# Substitutions in a minibinder against a HEPN domain-containing protein

The target is a HEPN domain-containing protein from Actinomycetes, possibly represented here by a single domain.

Target sequence: MTAPLRWTTGRDAVDGLLARRHLDRVPANREHAEMLLDQARRHAASARILRDSDLELAFSAAYDAARKALTAVFAIQGLRPTSAGGHIAVYQGALAQFDPPLGATIKPFDWMRRTRNDAEYPQADSPALEADDVDEAVEAASGIIEMSATLLDTLPPYGK

Starting 64-residue minibinder: MSKAVREMIKKSKVRYKRLKKEYEDAKEKQKDAGKPSDEYIEASDNLKIFLKIVKIFVHLNFLK

Predicted structure:
Amino acid sequence: MTAPLRWTTGRDAVDGLLARRHLDRVPANREHAEMLLDQARRHAASARILRDSDLELAFSAAYDAARKALTAVFAIQGLRPTSAGGHIAVYQGALAQFDPPLGATIKPFDWMRRTRNDAEYPQADSPALEADDVDEAVEAASGIIEMSATLLDTLPPYGK
Amino acid sequence: MSKAVREMIKKSKVRYKRLKKEYEDAKEKQKDAGKPSDEYIEASDNLKIFLKIVKIFVHLNFLK
């Protein structure tokens, strides 16, 4: 009966990602969004467990937690990243819509993405991941999860 | 309070003023219409959602 609220902030950037097929429109799906958020929470918990035994895997788990939490926000909006857009489209779409004021919470995702990419393809002179890097990633992922959980109850489906 | 958080507060105030001006302008444009315009509804909804997002920011940075 009541029309859903409209959220058009960041629309030019998100529409650009859609036009380039870096994002796709899908039916908005709260159940899928909640599943992704539950997976994100489990990955963050795994990162905490692995922190003392396997820093690279712990970092990857924290990164996957953050990525899935942001993907859950898109799922509630009826948006989905594509292989062409990769993980950078997730970052770009979230930042365009929610920065300000959520940029400080979102921006660490890009550092985690780049750091995880470096760890996956290490070079001989690459610095090793440290426990502090994992601790920062877990904290950043936890913030993104908390932000995303509330955004699921805040955002309408993406219009157009 | 960190520099990043203070910058976010400043940017949020700027965005709030823009959204509020768009809301007030749209309200004035349709004040004599028999029902709300699409422009007014959109401006009102964007402002409502933005304020909810500001509450998330406050919670994450101040209320833990």
């Amino acid at each position: 009966m009541t029309a859903p609220l409209r959220w058009t902030t960041g629309r030019d950037a998100v529409d650009g990602l859609l036009a380039r097929r870096h994002l796709d429109r899908v039916p908005a799906n709260r159940e899928h969004a909640e599943m992704l958020l539950d997976q994100a929470r489990r990955h963050a918990a795994s990162a905490r467990i692995l922190r003392d035994s396997d820093l690279e895997l712990a970092f990857s788990a924290a990164y996957d937690a953050a990525r899935k939490a942001l993907t859950a926000v898109f799922a509630i909006q009826g948006l989905r990243p594509t292989s062409a857009g990769g993980h950078i489209a997730v970052y770009q779409g979230a930042l365009a819509q929610f920065d300000p004021p959520l940029g400080a919470t979102i921006k660490p995702f890009d550092w985690m993405r780049r750091t995880r990419n470096d760890a996956e393809y290490p070079q001989a002179d690459s610095p090793a991941l440290e426990a502090d890097d994992v601790d920062e990633a877990v904290e950043a992922a936890s913030g993104i999860i908390e932000m995303s959980a509330t955004l699921l109850d805040t955002l309408p489906p993406y219009g157009k | 309070m960190s520099k990043a958080v203070r910058e976010m507060i400043k940017k949020s105030k700027v965005r709030y003023k823009r959204l509020k001006k768009e809301y007030e302008d749209a309200k004035e444009k349709q004040k004599d219409a028999g029902k709300p315009s699409d422009e007014y509804i959109e401006a009102s909804d964007n402002l409502k959602i933005f304020l909810k997002i500001v509450k998330i920011f406050v919670h994450l940075n101040f209320l833990k």

The site comprises the target's N-terminal segment from Leu5 to Arg11, a loop around Pro100 and Pro101, and a helix bearing Glu146, Met147, Thr150 and Leu151. Binder helix 1 meets the proline loop, while helix 2 spans all three regions.

All structures and outcomes are computational predictions, and none has been confirmed by experiment. Each mutant is built on and compared with the incumbent, the best design so far.

## 1. R15F

The R15F mutant is predicted to bind more strongly than the starting design. On binder helix 1, Arg15 hydrogen-bonds to the backbone of target Pro100. Phenylalanine gives up that bond but rests against both Pro100 and target Thr9, suggesting that covering this surface with a ring is worth more. R15F is carried forward.

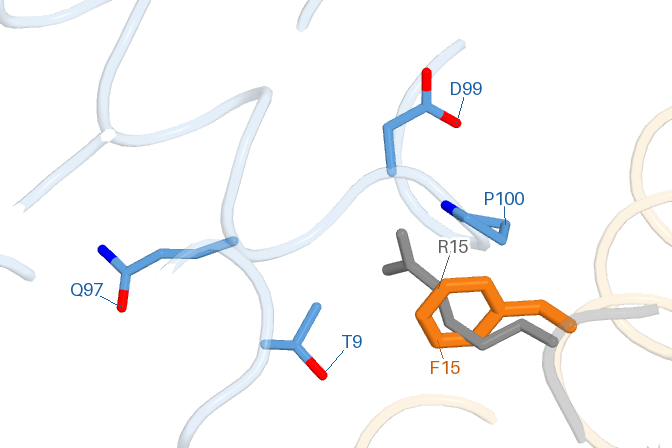
R15F, with the old side chain in gray, the new in orange, and target Thr9, Gln97, Asp99 and Pro100 in blue. The close-ups each come from a single predicted structure, whose polar contacts are dashed; the text follows the consensus of the predictions, so the two can differ.

## 2. L60F

L60F renders the binder far less potent in predicted binding. Either side chain, late in helix 2, contacts target Glu146 and Met147, but binder His59 now loses its hydrogen bond to Glu146. The larger, rigid ring may fit poorly against the target helix. Leu60 stays.

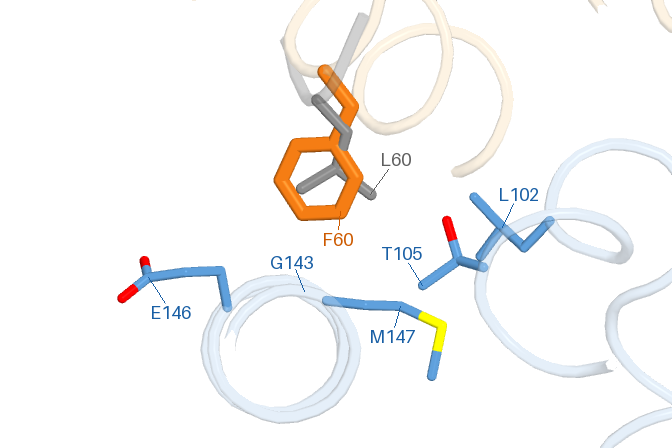
L60F beside target Thr105, Glu146 and Met147.

## 3. M8Q

Relative to the incumbent, M8Q makes a better predicted binder. On helix 1, Met8 lies against target Pro100, Pro101 and Gly103. Glutamine stays on this loop and adds hydrogen bonds to target Asp99 and the backbone of Leu102 and Gly103. Its amide probably satisfies polar groups that methionine only covers. M8Q is carried forward.

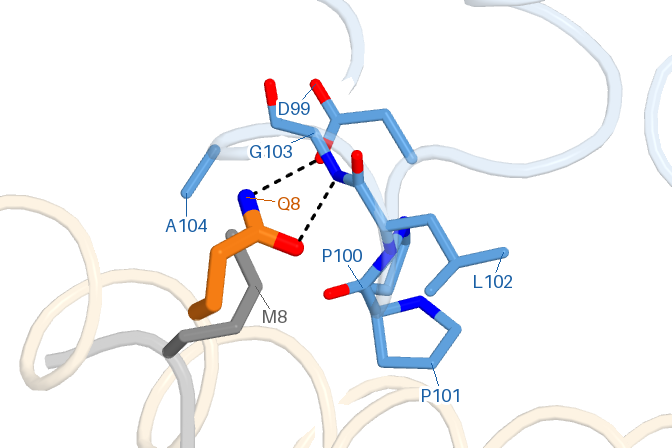
M8Q at the target loop from Asp99 to Ala104.

## 4. Q8E, S12I and H59E

Together, Q8E, S12I and H59E yield a binder expected to grip about as firmly as the incumbent. Glu8 hydrogen-bonds to the target backbone from Leu102 to Ala104, but brings a like charge near target Asp99. Ile12, on helix 1, settles against target Pro101, while Glu59 loses the bond to target Glu146. Gains and losses may cancel, and none of these substitutions is kept.

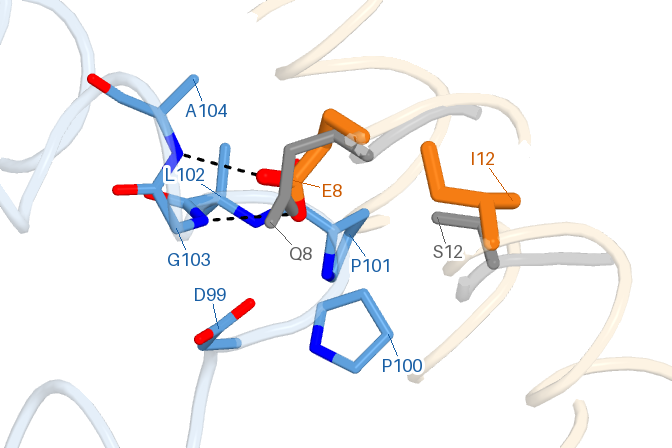
Q8E and S12I near target Asp99, Pro101 and Gly103.

## 5. I56R

The I56R mutant is computed to bind less strongly than the incumbent. Ile56, on helix 2, nestles against target Met147, Thr150 and Leu151. Arginine retains only Thr150 of these and hydrogen-bonds to the backbone of target Asp153, apparently too little compensation for the lost hydrophobic contact. Ile56 stays.

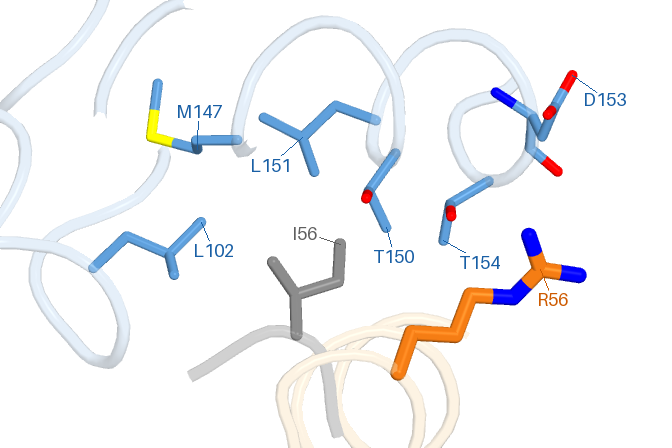
I56R with target Met147, Thr150, Leu151 and Asp153.

## 6. K52S

K52S leaves predicted binding potency about unchanged. Lys52, on helix 2, leans on target Thr154, which the shorter serine scarcely reaches. That contact seems to contribute little, and the incumbent stands.

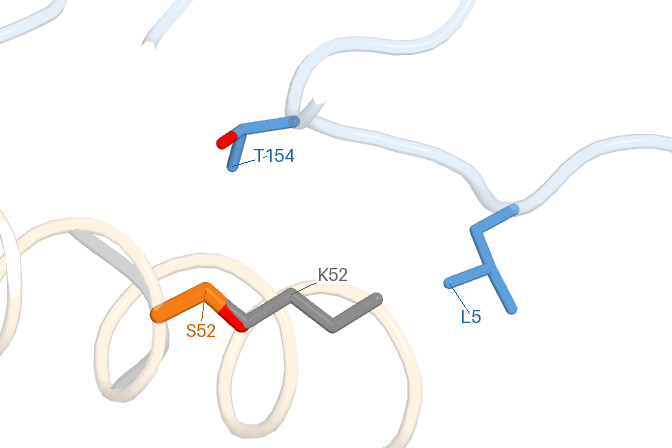
K52S near target Leu5 and Thr154.

## 7. F50A

F50A makes a binder modelled as roughly equivalent to the incumbent. Phe50, on helix 2, touches target Trp7 and Pro101. Alanine keeps only Trp7, while binder Ile56 gains contact with target Leu102. The ring appears dispensable here, though the substitution is not adopted.

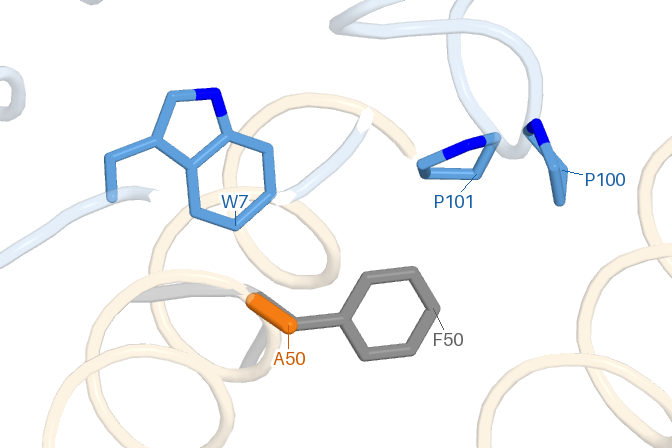
F50A with target Trp7, Pro100 and Pro101.

## 8. V54Q

V54Q yields a predicted grip about as firm as the incumbent's. Val54, on helix 2, only grazes target Pro101, whereas the longer glutamine lies against it. The added contact brings no evident benefit, and Val54 stays.

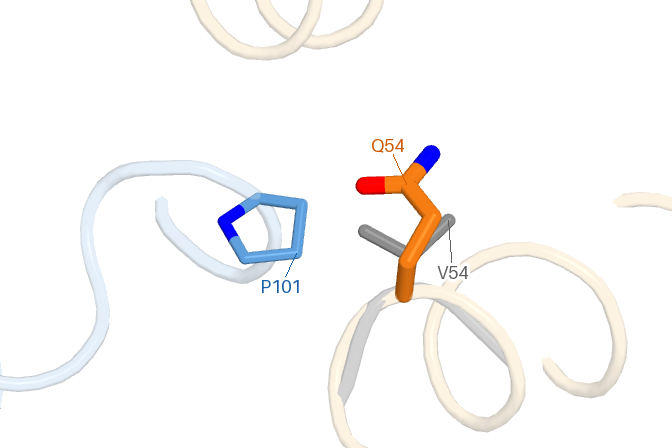
V54Q beside target Pro101.

## 9. Q8L

The Q8L mutant is predicted to bind far less strongly than the incumbent. Leucine touches target Pro101 and Ala104 but cannot reproduce glutamine's hydrogen bonds to the loop. Binder Asn46 also loses bonds to target Arg6 and Thr9. As with methionine, nonpolar contact alone seems inferior at this position, so Gln8 stays.

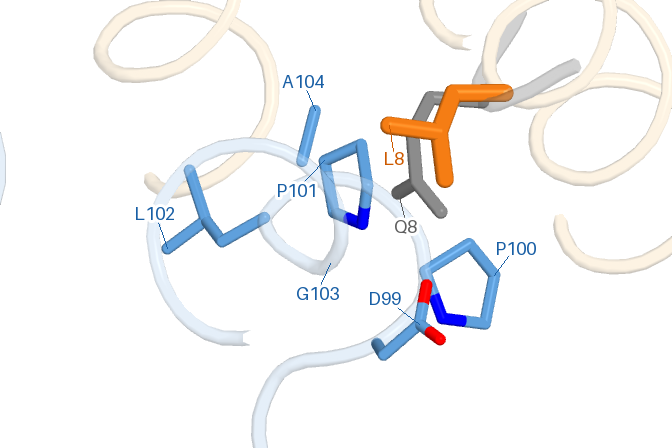
Q8L at the target loop from Asp99 to Ala104.

## 10. K11L

K11L renders the binder neither clearly more nor less potent in modelled binding. On helix 1, leucine preserves lysine's contact with target Pro100 and removes both a salt bridge to target Asp99 and a like charge near target Lys107. These electrostatic changes may offset each other. Binder Lys11 stays.

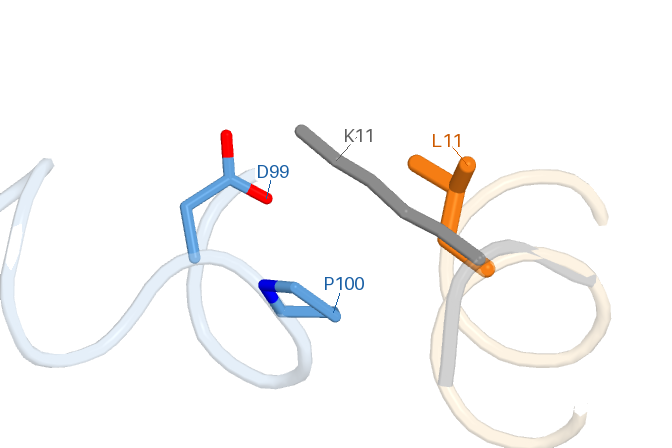
K11L beside target Asp99 and Pro100.

## 11. S12D, K52R and L60E

Combining S12D, K52R and L60E makes a far poorer predicted binder than the incumbent. Asp12 meets target Pro101 and Arg52 maintains contact with target Thr154, but Glu60 leaves target Met147 and hardly reaches Glu146. Replacing leucine with an acid beside a target acid is a plausible cause, although it is not isolated. The mutant is discarded.

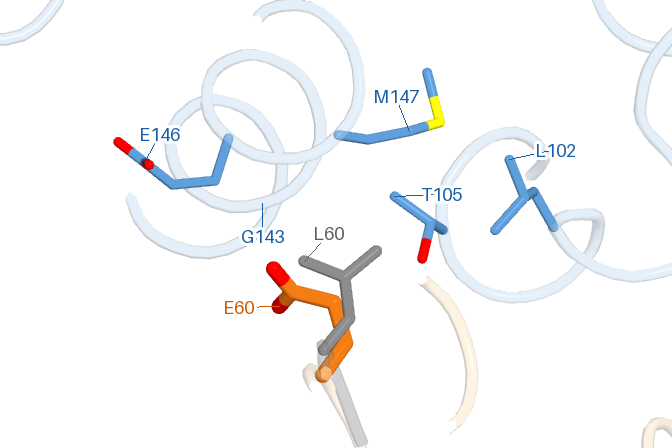
L60E near target Thr105, Glu146 and Met147.

## 12. Q8Y

Q8Y yields a binder expected to grip far less firmly than the incumbent. Tyrosine covers target Pro101, Gly103 and Ala104 and hydrogen-bonds to target Lys107, but forfeits the bonds to Asp99 and the loop backbone. Binder Asn46 again loses bonds to target Arg6 and Thr9. A hydrogen bond elsewhere apparently cannot replace those to the loop, and Gln8 stays.

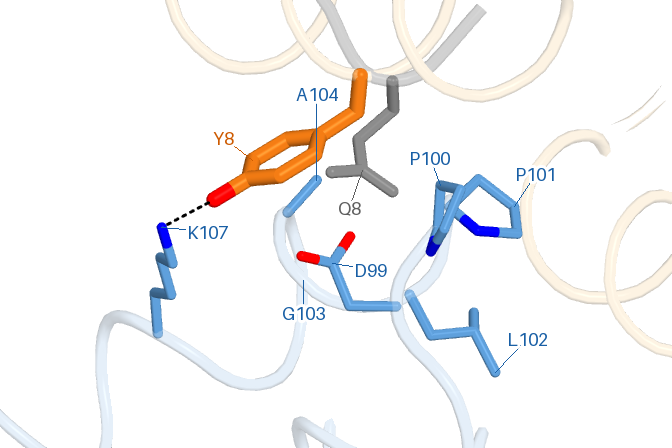
Q8Y with target Asp99, Pro101, Gly103, Ala104 and Lys107.

## 13. I56M

The I56M mutant is computed to bind less strongly than the incumbent. Methionine contacts target Leu102, Thr150 and Leu151, but neither it nor binder Leu60 now engages target Met147. Since arginine at position 56 also loses Met147, isoleucine's branched shape may matter alongside its hydrophobicity. Ile56 stays.

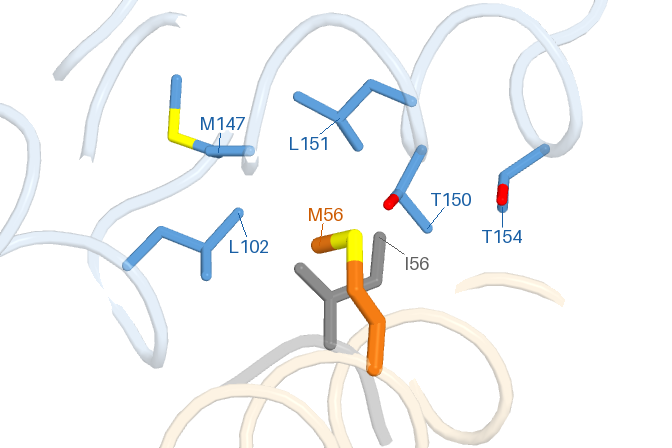
I56M among target Leu102, Met147, Thr150 and Leu151.

## 14. E42L, I49E and L60F

E42L, I49E and L60F, all on helix 2, render the binder far less potent in predicted binding. Leu42 loses salt bridges to target Arg6 and Arg11. Glu49 pairs with target Arg11 but abandons target Leu5 and Pro156, Phe60 loses target Met147, and the binder shifts on the target. L60F is very costly alone, so the effect of the other two is unresolved. None is kept.

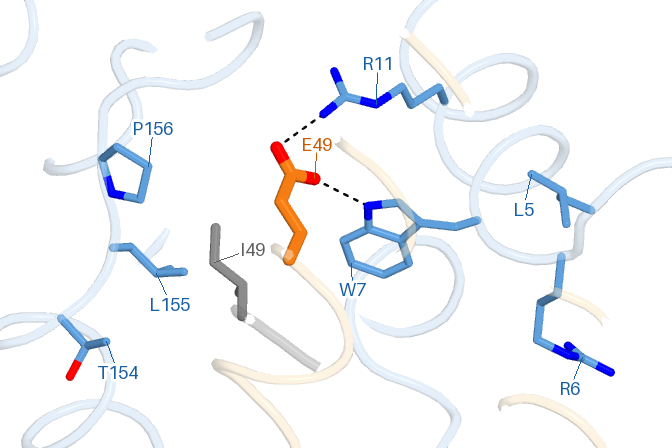
I49E with target Leu5, Trp7, Arg11 and Pro156.

## 15. H59R

Relative to the incumbent, H59R makes an approximately equivalent predicted binder. Histidine, on helix 2, hydrogen-bonds to target Glu146, which arginine merely brushes despite its complementary charge. The bond appears inessential, and the incumbent stands.

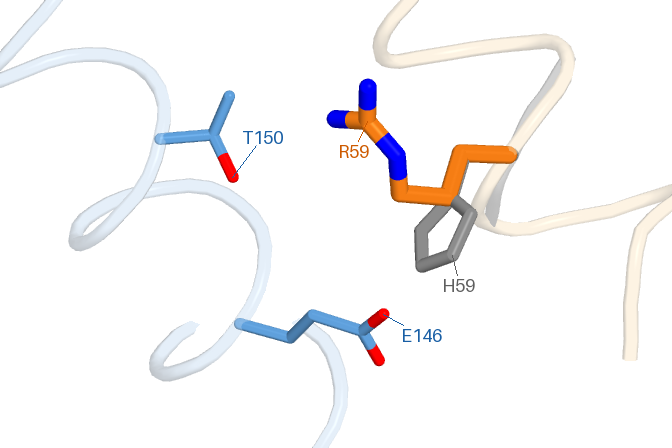
H59R beside target Glu146 and Thr150.

## 16. Y40L, E42D and D45G

Y40L, E42D and D45G, on helix 2, yield a modelled grip about as firm as the incumbent's. Position 40 has no stable target contact before or after. Asp42 keeps the salt bridge to target Arg6 but not Arg11, and Gly45 loses aspartate's bond to the Arg6 backbone. This region seems tolerant of shorter side chains, but the incumbent is retained.

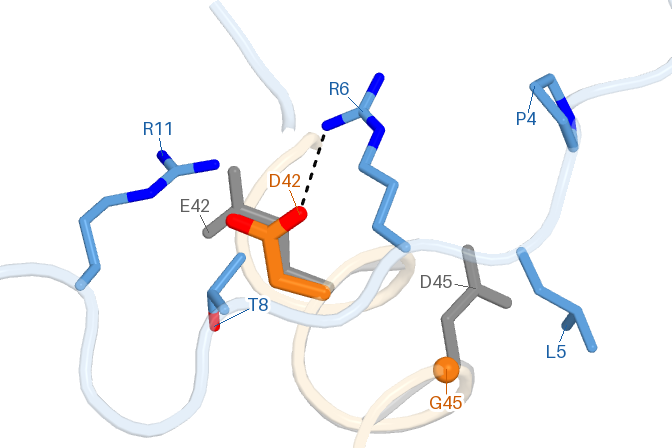
E42D and D45G near target Leu5, Arg6, Thr8 and Arg11.

## 17. S12Y, F50L and F57L

The mutant carrying S12Y, F50L and F57L is predicted to bind far less strongly than the incumbent. Binder Ser12, Phe50 and Phe57 all border target Pro101 beforehand. The mutant cannot be placed reliably on the target, so contacts cannot explain the loss or assign it to one substitution. It is discarded.

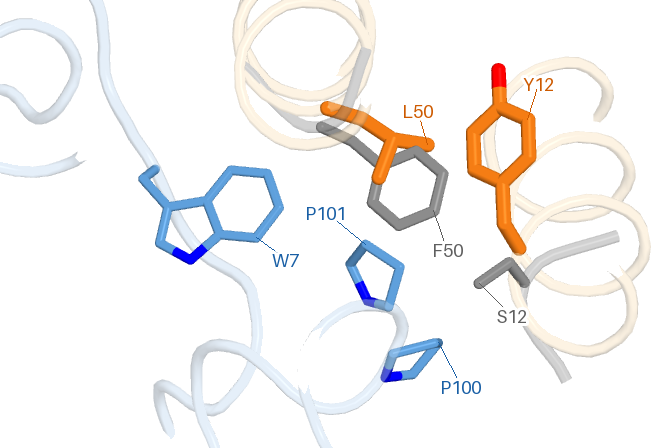
F50L and S12Y with target Trp7, Pro100 and Pro101.

## 18. N46D

N46D leaves computed binding potency about the same. Asn46, on helix 2, hydrogen-bonds to target Arg6, Thr8 and Thr9, whereas aspartate bonds only to Thr8. The Arg6 and Thr9 bonds thus seem expendable, making their loss an unlikely explanation for the Q8L and Q8Y outcomes. Asn46 stays.

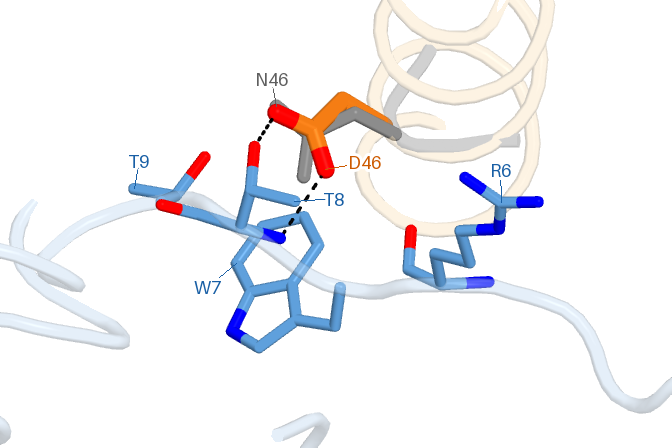
N46D beside target Arg6, Trp7, Thr8 and Thr9.

## 19. D45G, I53Q and K64R

Relative to the incumbent, D45G, I53Q and K64R make a better predicted binder. Gly45 loses the bond to the target Arg6 backbone. On helix 2, Gln53 keeps isoleucine's contacts with target Pro101 and Leu102 but not Trp7, Phe98 or Leu151. At the binder's C-terminus, Arg64 preserves lysine's salt bridge to target Glu146 and adds one to Glu139. Binder Phe50, Val54 and Ile56 also gain contacts with the proline loop. The extra charge pairing or closer seating may outweigh the losses, but no substitution can be credited alone. All three are kept.

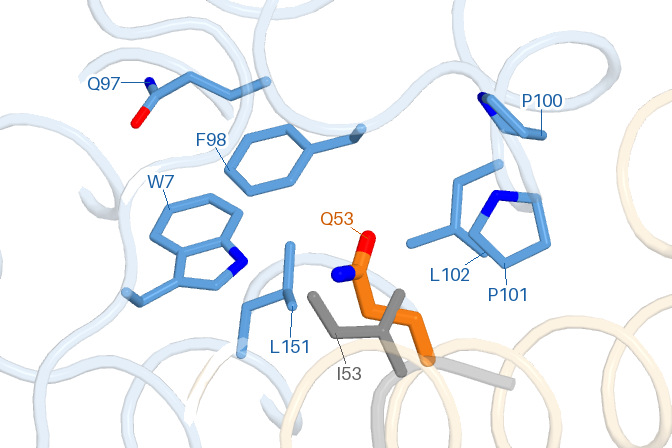
I53Q among target Trp7, Phe98, Pro101, Leu102 and Leu151.

## Final design and target preferences

The best design carries M8Q, R15F, D45G, I53Q and K64R, and is predicted to bind far more strongly than the start, with a confidently modelled interface.

Final sequence: MSKAVREQIKKSKVFYKRLKKEYEDAKEKQKDAGKPSDEYIEASGNLKIFLKQVKIFVHLNFLR

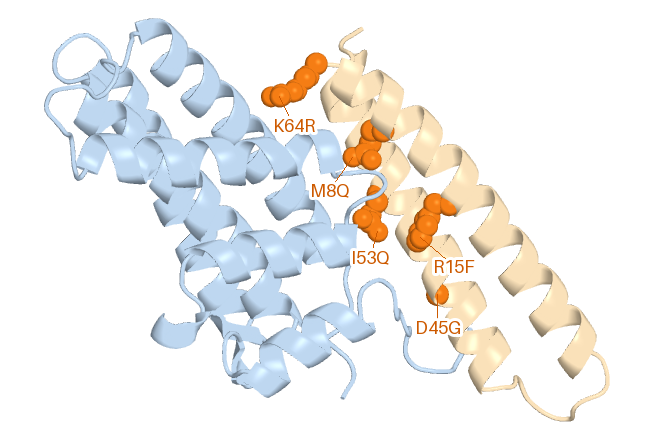
The final complex, with the target pale blue, the binder pale orange and side chains that differ from the start as orange spheres.

At the target's proline loop, the predictions favor an aromatic ring at binder position 15 and a side chain at position 8 that hydrogen-bonds to the loop backbone. Glutamine serves well there, and glutamate is tolerated in one combination. Against target Met147, they favor the branched aliphatic side chains of binder Ile56 and Leu60.

Other features of the best model are not tested singly: acids at binder positions 38 and 42 facing target Arg6, hydrophobic Ile49 on target Leu5 and Trp7, Phe57 on target Pro101, and Arg64 pairing with target Glu139 and Glu146. Binder positions 11, 46, 50, 52, 54 and 59 tolerate the single substitutions tried.

The predictions disfavor methionine, leucine or tyrosine at binder position 8, arginine or methionine at 56, and phenylalanine or probably glutamate at 60. They also caution against reshaping positions 12, 50 and 57 together around target Pro101.